How can a small protein complement a surface that mixes charged arginines, nonpolar side chains and a strand whose backbone can form hydrogen bonds? That is the problem posed by this site on ferrous iron transport protein A from Sphingosinicellaceae. All structures and binding effects here are computed estimates, untested by experiment.

Target sequence: MRTLNDLRRGERAVIARIAGVGGDEITVRRLHEMGFDDGVEVEMLHRGPVGGDPLALRVGSMVVGLRKALAGMIEIEAAAAFAEAAE

Starting 90-residue minibinder, the initial running best: GFSKKELKRLAKLMVKALEKLDEDSKKALLIMIVAQLSPEEKEYYKSALKKEAKKKGVDVSDFEEIFNEDFRFEGEMSYEMIEKILEAAQ

Here is the predicted structure of the unmutated complex.
Amino acid sequence: MRTLNDLRRGERAVIARIAGVGGDEITVRRLHEMGFDDGVEVEMLHRGPVGGDPLALRVGSMVVGLRKALAGMIEIEAAAAFAEAAE
Amino acid sequence: GFSKKELKRLAKLMVKALEKLDEDSKKALLIMIVAQLSPEEKEYYKSALKKEAKKKGVDVSDFEEIFNEDFRFEGEMSYEMIEKILEAAQ
Repeated sequence: MRTLNDLRRGERAVIARIAGVGGDEITVRRLHEMGFDDGVEVEMLHRGPVGGDPLALRVGSMVVGLRKALAGMIEIEAAAAFAEAAE
Repeated sequence: GFSKKELKRLAKLMVKALEKLDEDSKKALLIMIVAQLSPEEKEYYKSALKKEAKKKGVDVSDFEEIFNEDFRFEGEMSYEMIEKILEAAQ
């Protein structure tokens, strides 16, 4: 199982779900309002220098900054419509 | 929002951090700060950053585009948290 916190720079993925076990309803709602919905494509753009925190992500058409702890709550899967070349 | 004193402090800390960071780290931290700011605060911070960078001989021209875009940020981020992150990046 992978989360947004596992993305490498330039890697794209699709939001699978926000883990309810680790998050409360308010946090989940805020993440959805920011565009982190099931099926939305994301791209890892940049990471901060201390522990890879925060992340800068492309979410749909927007760039969103996200703390590492929140990134760890958002499960991802391979971009279904995208076939990546090996490497 | 942030006070002008806080923005000047963050600009000073950011310039010191820029000398040690790779491009991804620099951009992540700038987005973190800029996403918190109103348009007026953003202009003040940009000016303070450029002034400090000039004083230290640090080139910040590559980051102009960050100030021209609208970003959103999610997660707890007070002035004190940002200050600590920048100090830890020294």

Mutations are always in the binder, and target residues are identified as such.

Q: S25, in binder helix 2, rests against target loop residue P49. What does S25G do to target engagement?

A: Probably nothing, by prediction, so serine stays. Glycine makes no steady contact, suggesting that the serine side chain contributes little.

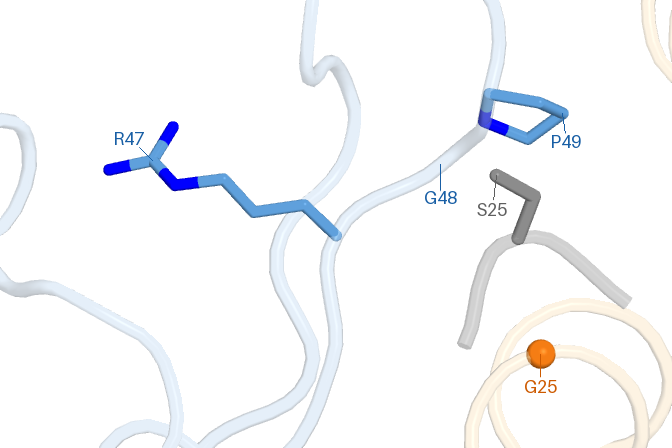
S25G beside target R47, G48 and P49, with the old side chain gray, the new orange and target residues blue. Dashes in these pictures mark polar contacts in a single prediction; some don't hold up in repeat predictions, and the text doesn't count them.

Q: R72, in the binder's strand, touches target M34 and pairs backbones with target G65. Is R72K predicted to improve on the running best?

A: No, it is roughly equal and is not adopted. Lysine preserves both interactions, consistent with a backbone bond that needs no particular side chain.

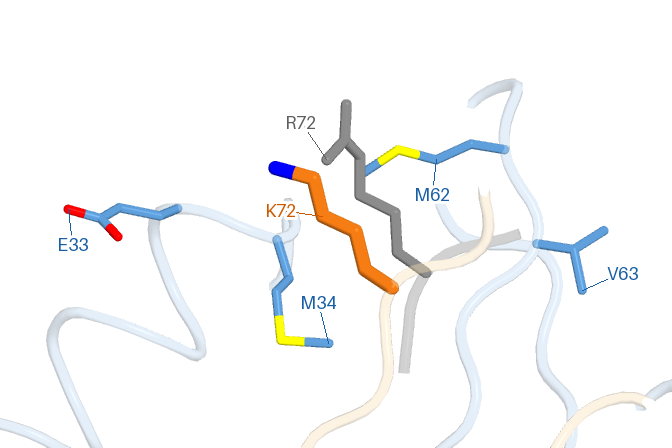
R72K with target E33, M34, M62 and V63.

Q: L21, in a binder loop, lies against target P49. Is binding diminished in the L21H variant?

A: No, predicted binding is greatly enhanced, and this becomes the running best. Histidine still touches the proline. Binder F73 gains contact with target L66, while binder E74 and E76 lose backbone hydrogen bonds to target R67. A flat ring may suit proline, but the contacts do not explain so large a gain.

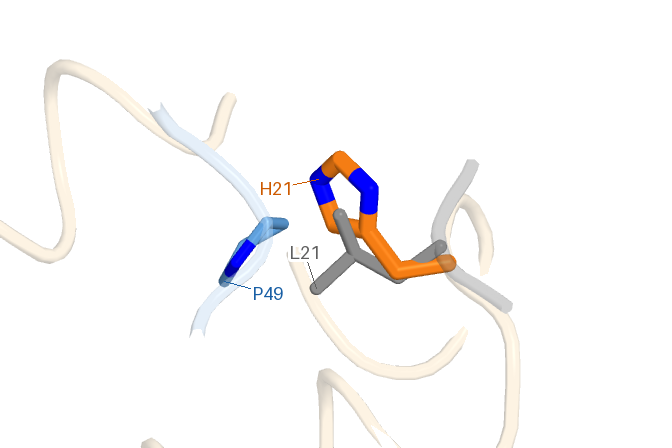
L21H beside target P49.

Q: Binder H21 and L29 touch target P49, which A89 in helix 5 only grazes. Binder loop residue E74 forms a salt bridge with target R30 and meets target L31, M34, G65 and L70. Should H21K+L29A+E74I+A89S be considered a downgrade?

A: Yes, a large predicted downgrade. K21 loses the proline, although A29 and S89 touch it. I74 trades the salt bridge for target F36 and V64. Losing histidine may matter, but this trial cannot separate the mutations.

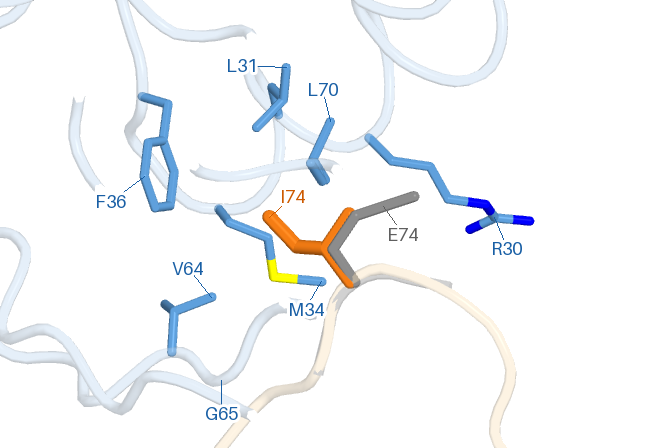
E74I among target R30, L31, M34, F36, V64 and L70.

Q: D24, in binder helix 2, forms a salt bridge with target R9 and hydrogen bonds with target H46 and the R47 backbone. I85, in helix 5, brushes target R67. D24K+I85V: keep or toss?

A: Toss; predicted binding worsens sharply, and no reliable bound arrangement emerges. Repulsion between lysine and target R9 is plausible, though I85V may contribute.

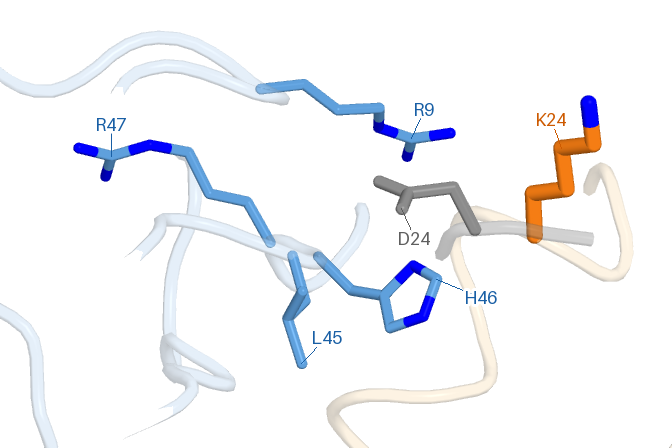
D24K with target R9, L45, H46 and R47.

Q: Binder S25 still rests on target P49. With H21 now present, would S25G strengthen binding?

A: No, modelled binding stays about the same, and serine remains. Glycine only skims target R47, G48 and P49, again suggesting a dispensable side chain.

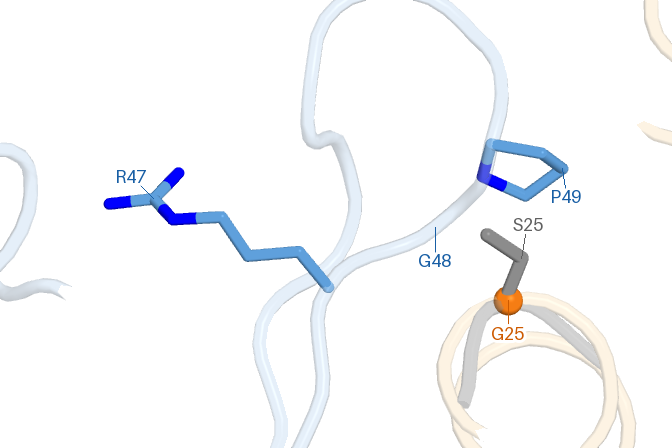
S25G near target R47, G48 and P49.

Q: Binder H21 meets target P49, and A28 in helix 2 sits against target H46 and R47. What is the consequence of H21R+A28R for engagement?

A: Much weaker engagement is predicted, and the binder cannot be placed with confidence. Arginine may crowd the space alanine occupied, and both mutations add positive charge near target R47.

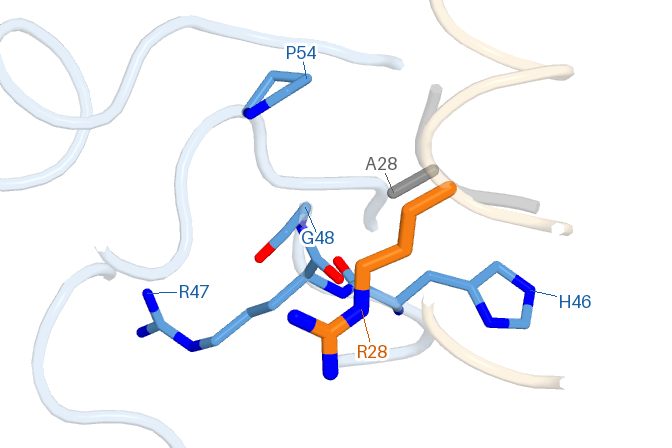
A28R, laid onto the earlier design's pose, with target H46, R47, G48 and P54.

Q: Binder D24 and A28 both meet target H46 and R47, loop residue M77 touches target R67, and K5 in helix 1 has no steady partner. Is K5Y+D24E+A28M+M77K predicted to be an improvement?

A: No, it is a long step backward, with no dependable pose. Longer side chains at 24 and 28 might push helix 2 away, but neither is tested alone.

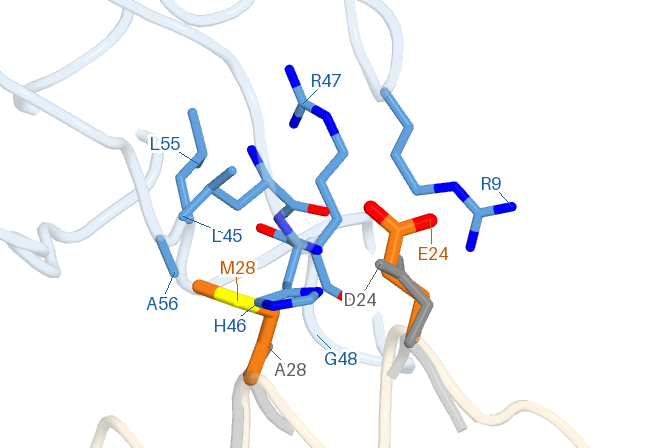
D24E+A28M, laid onto the earlier design's pose, near target R9, H46, R47 and A56.

Q: Binder L29 touches target P49 and strand residue F71 touches target V63, while binder I31 and A89 make only glancing contacts. Is binding diminished in L29I+I31V+F71Q+A89I?

A: Yes, predicted binding is greatly diminished. I29 and I89 touch target P49, but H21 no longer does. Q71 barely reaches target V63, although V31 touches it and binder D70 bonds to its backbone. Displacement of H21 is one possible cause.

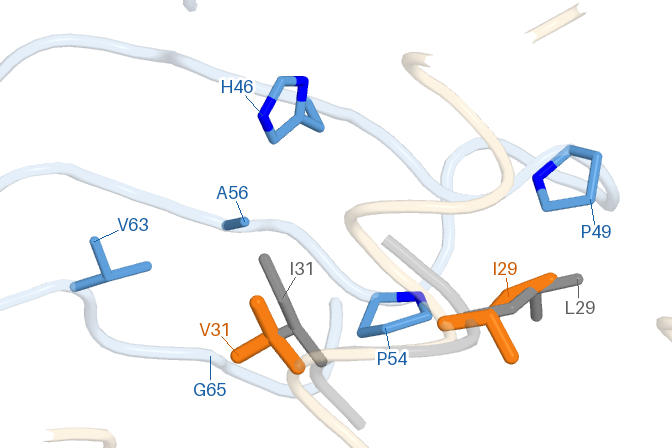
I31V+L29I with target H46, P49, P54, A56 and V63.

Q: Binder E74 pairs its charge with target R30 and lies against target L31, M34 and L70. Should E74I alone be considered a downgrade?

A: No, it is computed to be a lateral move, so glutamate stays. Isoleucine keeps the backbone bond to target G65 and adds target F36 and V64, perhaps offsetting the lost salt bridge. The earlier loss involving E74I therefore probably depends on its companion mutations.

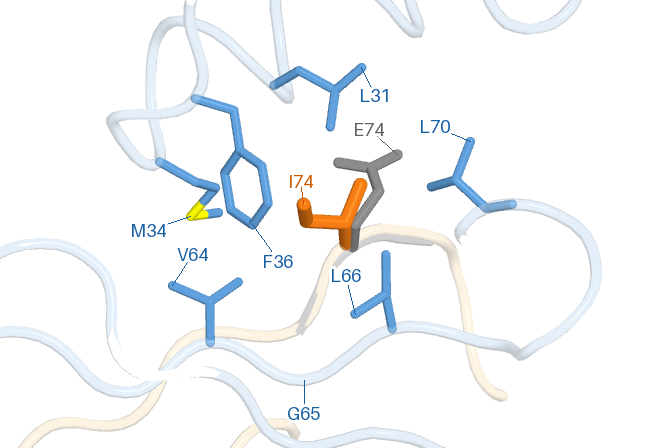
E74I among target L31, M34, F36, V64, G65 and L70.

Q: In binder helix 2, S25 touches target P49, while K26 has no steady contact. S25G+K26A: keep or toss?

A: Keep; predicted binding improves, and both join the running best. G25 skims the target loop, A26 finds no steady partner, and binder E74 loses target L31. Since S25G alone was neutral, K26A or the combination seems responsible. Alanine may stabilize the helix, but the contacts offer no explanation.

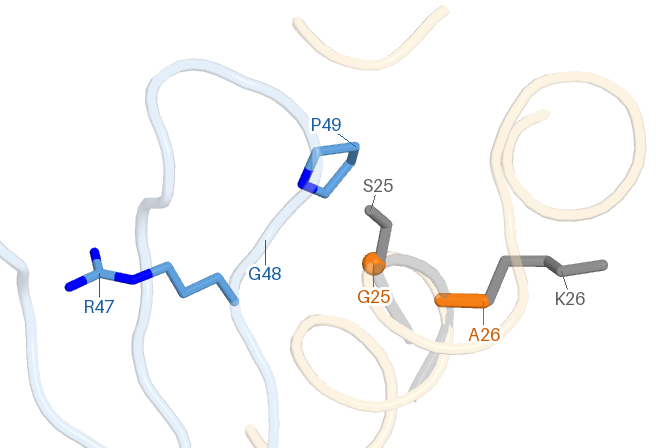
S25G+K26A near target R47, G48 and P49.

Q: Binder H21 rests on target P49, and D24 bonds to target R9, H46 and R47. If the binder carried H21F+D24I, would binding get stronger?

A: No, it is expected to weaken greatly, and no trustworthy pose is found. Isoleucine's side chain cannot make aspartate's polar bonds, a likely cost, though phenylalanine's share is unknown.

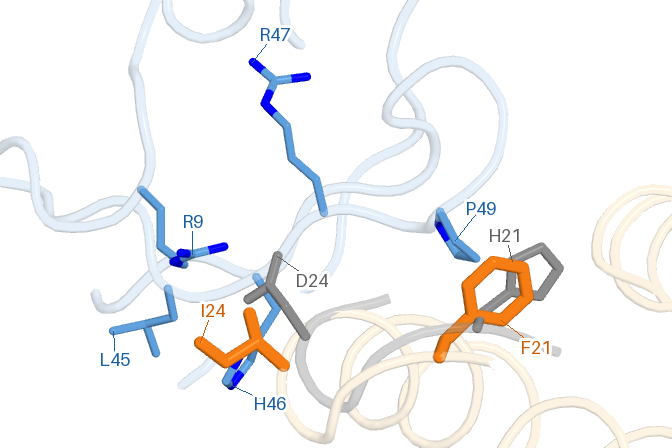
D24I+H21F with target R9, H46, R47 and P49.

Q: Binder E74 bridges to target R30, touches target M34 and L70, and pairs backbones with target G65. What does E74P do to engagement?

A: Engagement is predicted to be much weaker. Proline touches target L31, M34, V64 and L66, but both the salt bridge and the backbone bond disappear. Isoleucine gave up the bridge without penalty, so proline's missing amide hydrogen or rigid backbone is the likelier cause.

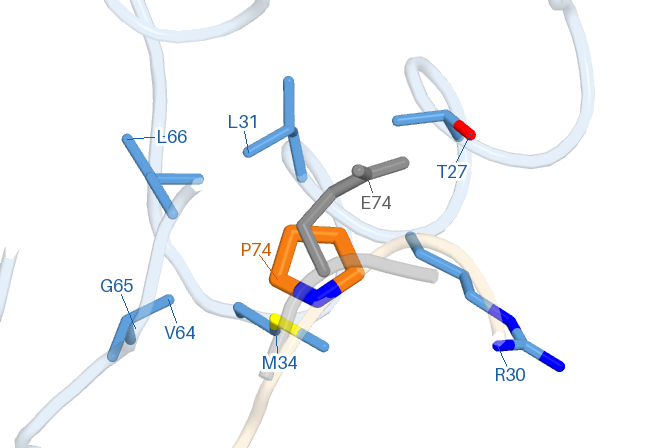
E74P among target R30, L31, M34, V64, G65 and L66.

Q: Binder D24 bonds to target R9, H46 and R47, G25 skims the target loop, and loop residue D70 has no steady contact. Binder R72 touches target M34 and M62 and pairs backbones with target V63 and G65. Is D24N+G25I+D70E+R72M predicted to be an improvement?

A: No, it is a large step backward. M72 preserves arginine's contacts and E70 gains none. I25 presses on target G48 and P49, while N24 barely reaches target R9 and H46. Bulk at 25 may pry its neighbor away.

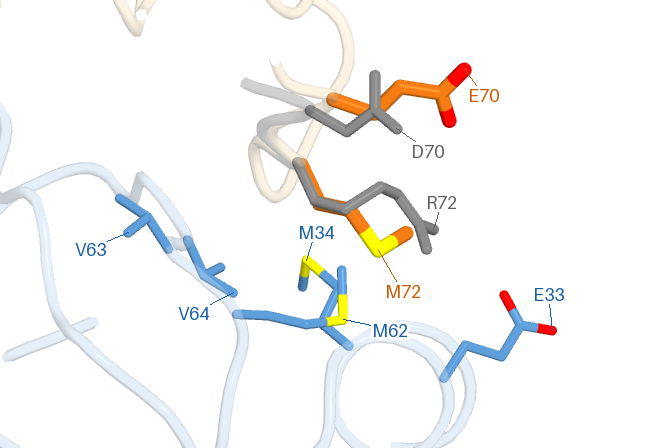
R72M+D70E with target E33, M34, M62, V63 and V64.

Q: Binder D24 bonds to target R9, H46 and R47, and F71 touches target V63. Binder loop residue G75 grazes target R30, and N68 in helix 4 has no steady contact. Is binding diminished in D24N+N68K+F71V+G75N?

A: No, modelled binding is enhanced, and all four enter the running best. N24 hydrogen bonds to target R9 and H46, while K68, V71 and N75 touch little or nothing. Binder E69 gains a salt bridge to target R58, and binder I31 settles on target A56 and V63. Binder E74 loses its bridge and target M34, and F73 loses target L66. The gain may reflect this rearrangement, with no single mutation earning the credit.

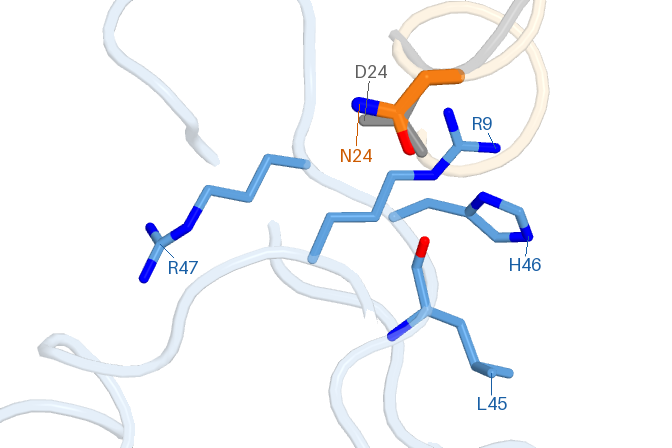
D24N with target R9, L45, H46 and R47.

Q: Binder D70 now touches target M62 and pairs backbones with target V63. Should D70N be considered a downgrade?

A: No, the prediction is essentially a lateral move, and aspartate stays. Asparagine keeps both contacts, although binder R72 loses target M62. The charge at 70 seems unimportant.

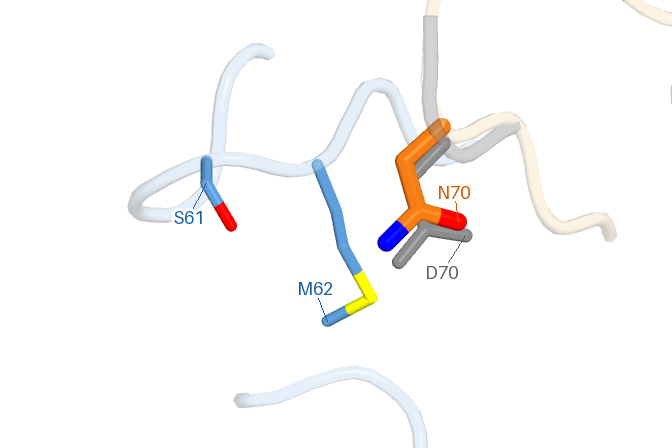
D70N beside target S61 and M62.

Q: Binder loop residue E69 bridges to target R58 and touches target V63. E69P: keep or toss?

A: Toss; predicted binding worsens. Proline has no steady target contact. The lost salt bridge, a constrained loop or both could be responsible.

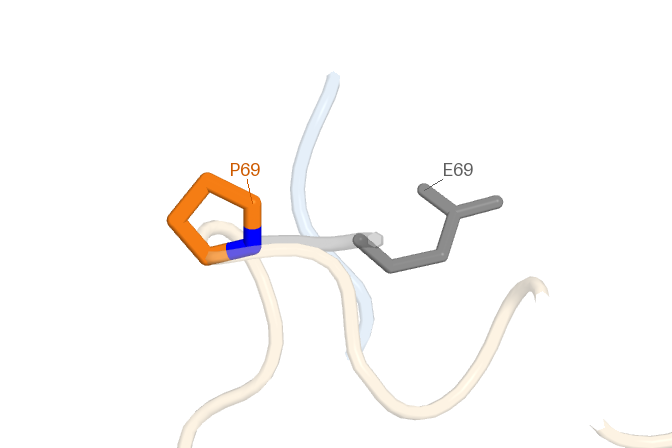
E69P, with the old binder laid onto the new pose and no target residue close enough to draw.

The overall best carries L21H+D24N+S25G+K26A+N68K+F71V+G75N. It is predicted to bind far better than the start, with a confidently modelled interface.

Final sequence: GFSKKELKRLAKLMVKALEKHDENGAKALLIMIVAQLSPEEKEYYKSALKKEAKKKGVDVSDFEEIFKEDVRFENEMSYEMIEKILEAAQ

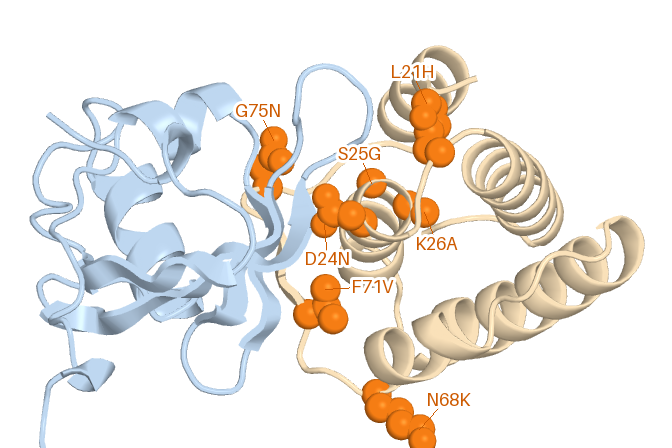
The final complex, with the target pale blue, the binder pale orange and side chains that differ from the start as orange spheres.

The predictions favor a binder that holds two regions. Around the target's P49 loop, they favor histidine at binder position 21, the only isolated gain, and a short hydrogen-bonding residue, aspartate or asparagine, at 24 facing target R9 and H46. Small residues at 25, 26 and 28 also appear suitable, although that evidence comes largely from combined mutations. Binder L29, I31 and M32 supply nonpolar contact.

Along the target strand, the predictions favor backbone pairing from binder positions 70, 72 and 74 to target V63 and G65, with some freedom of side chain, plus glutamate at 69 facing target R58. They argue against proline at 69 or 74 and, less certainly, against lysine or arginine at 21, long or nonpolar residues at 24, and bulk at 25 or 28.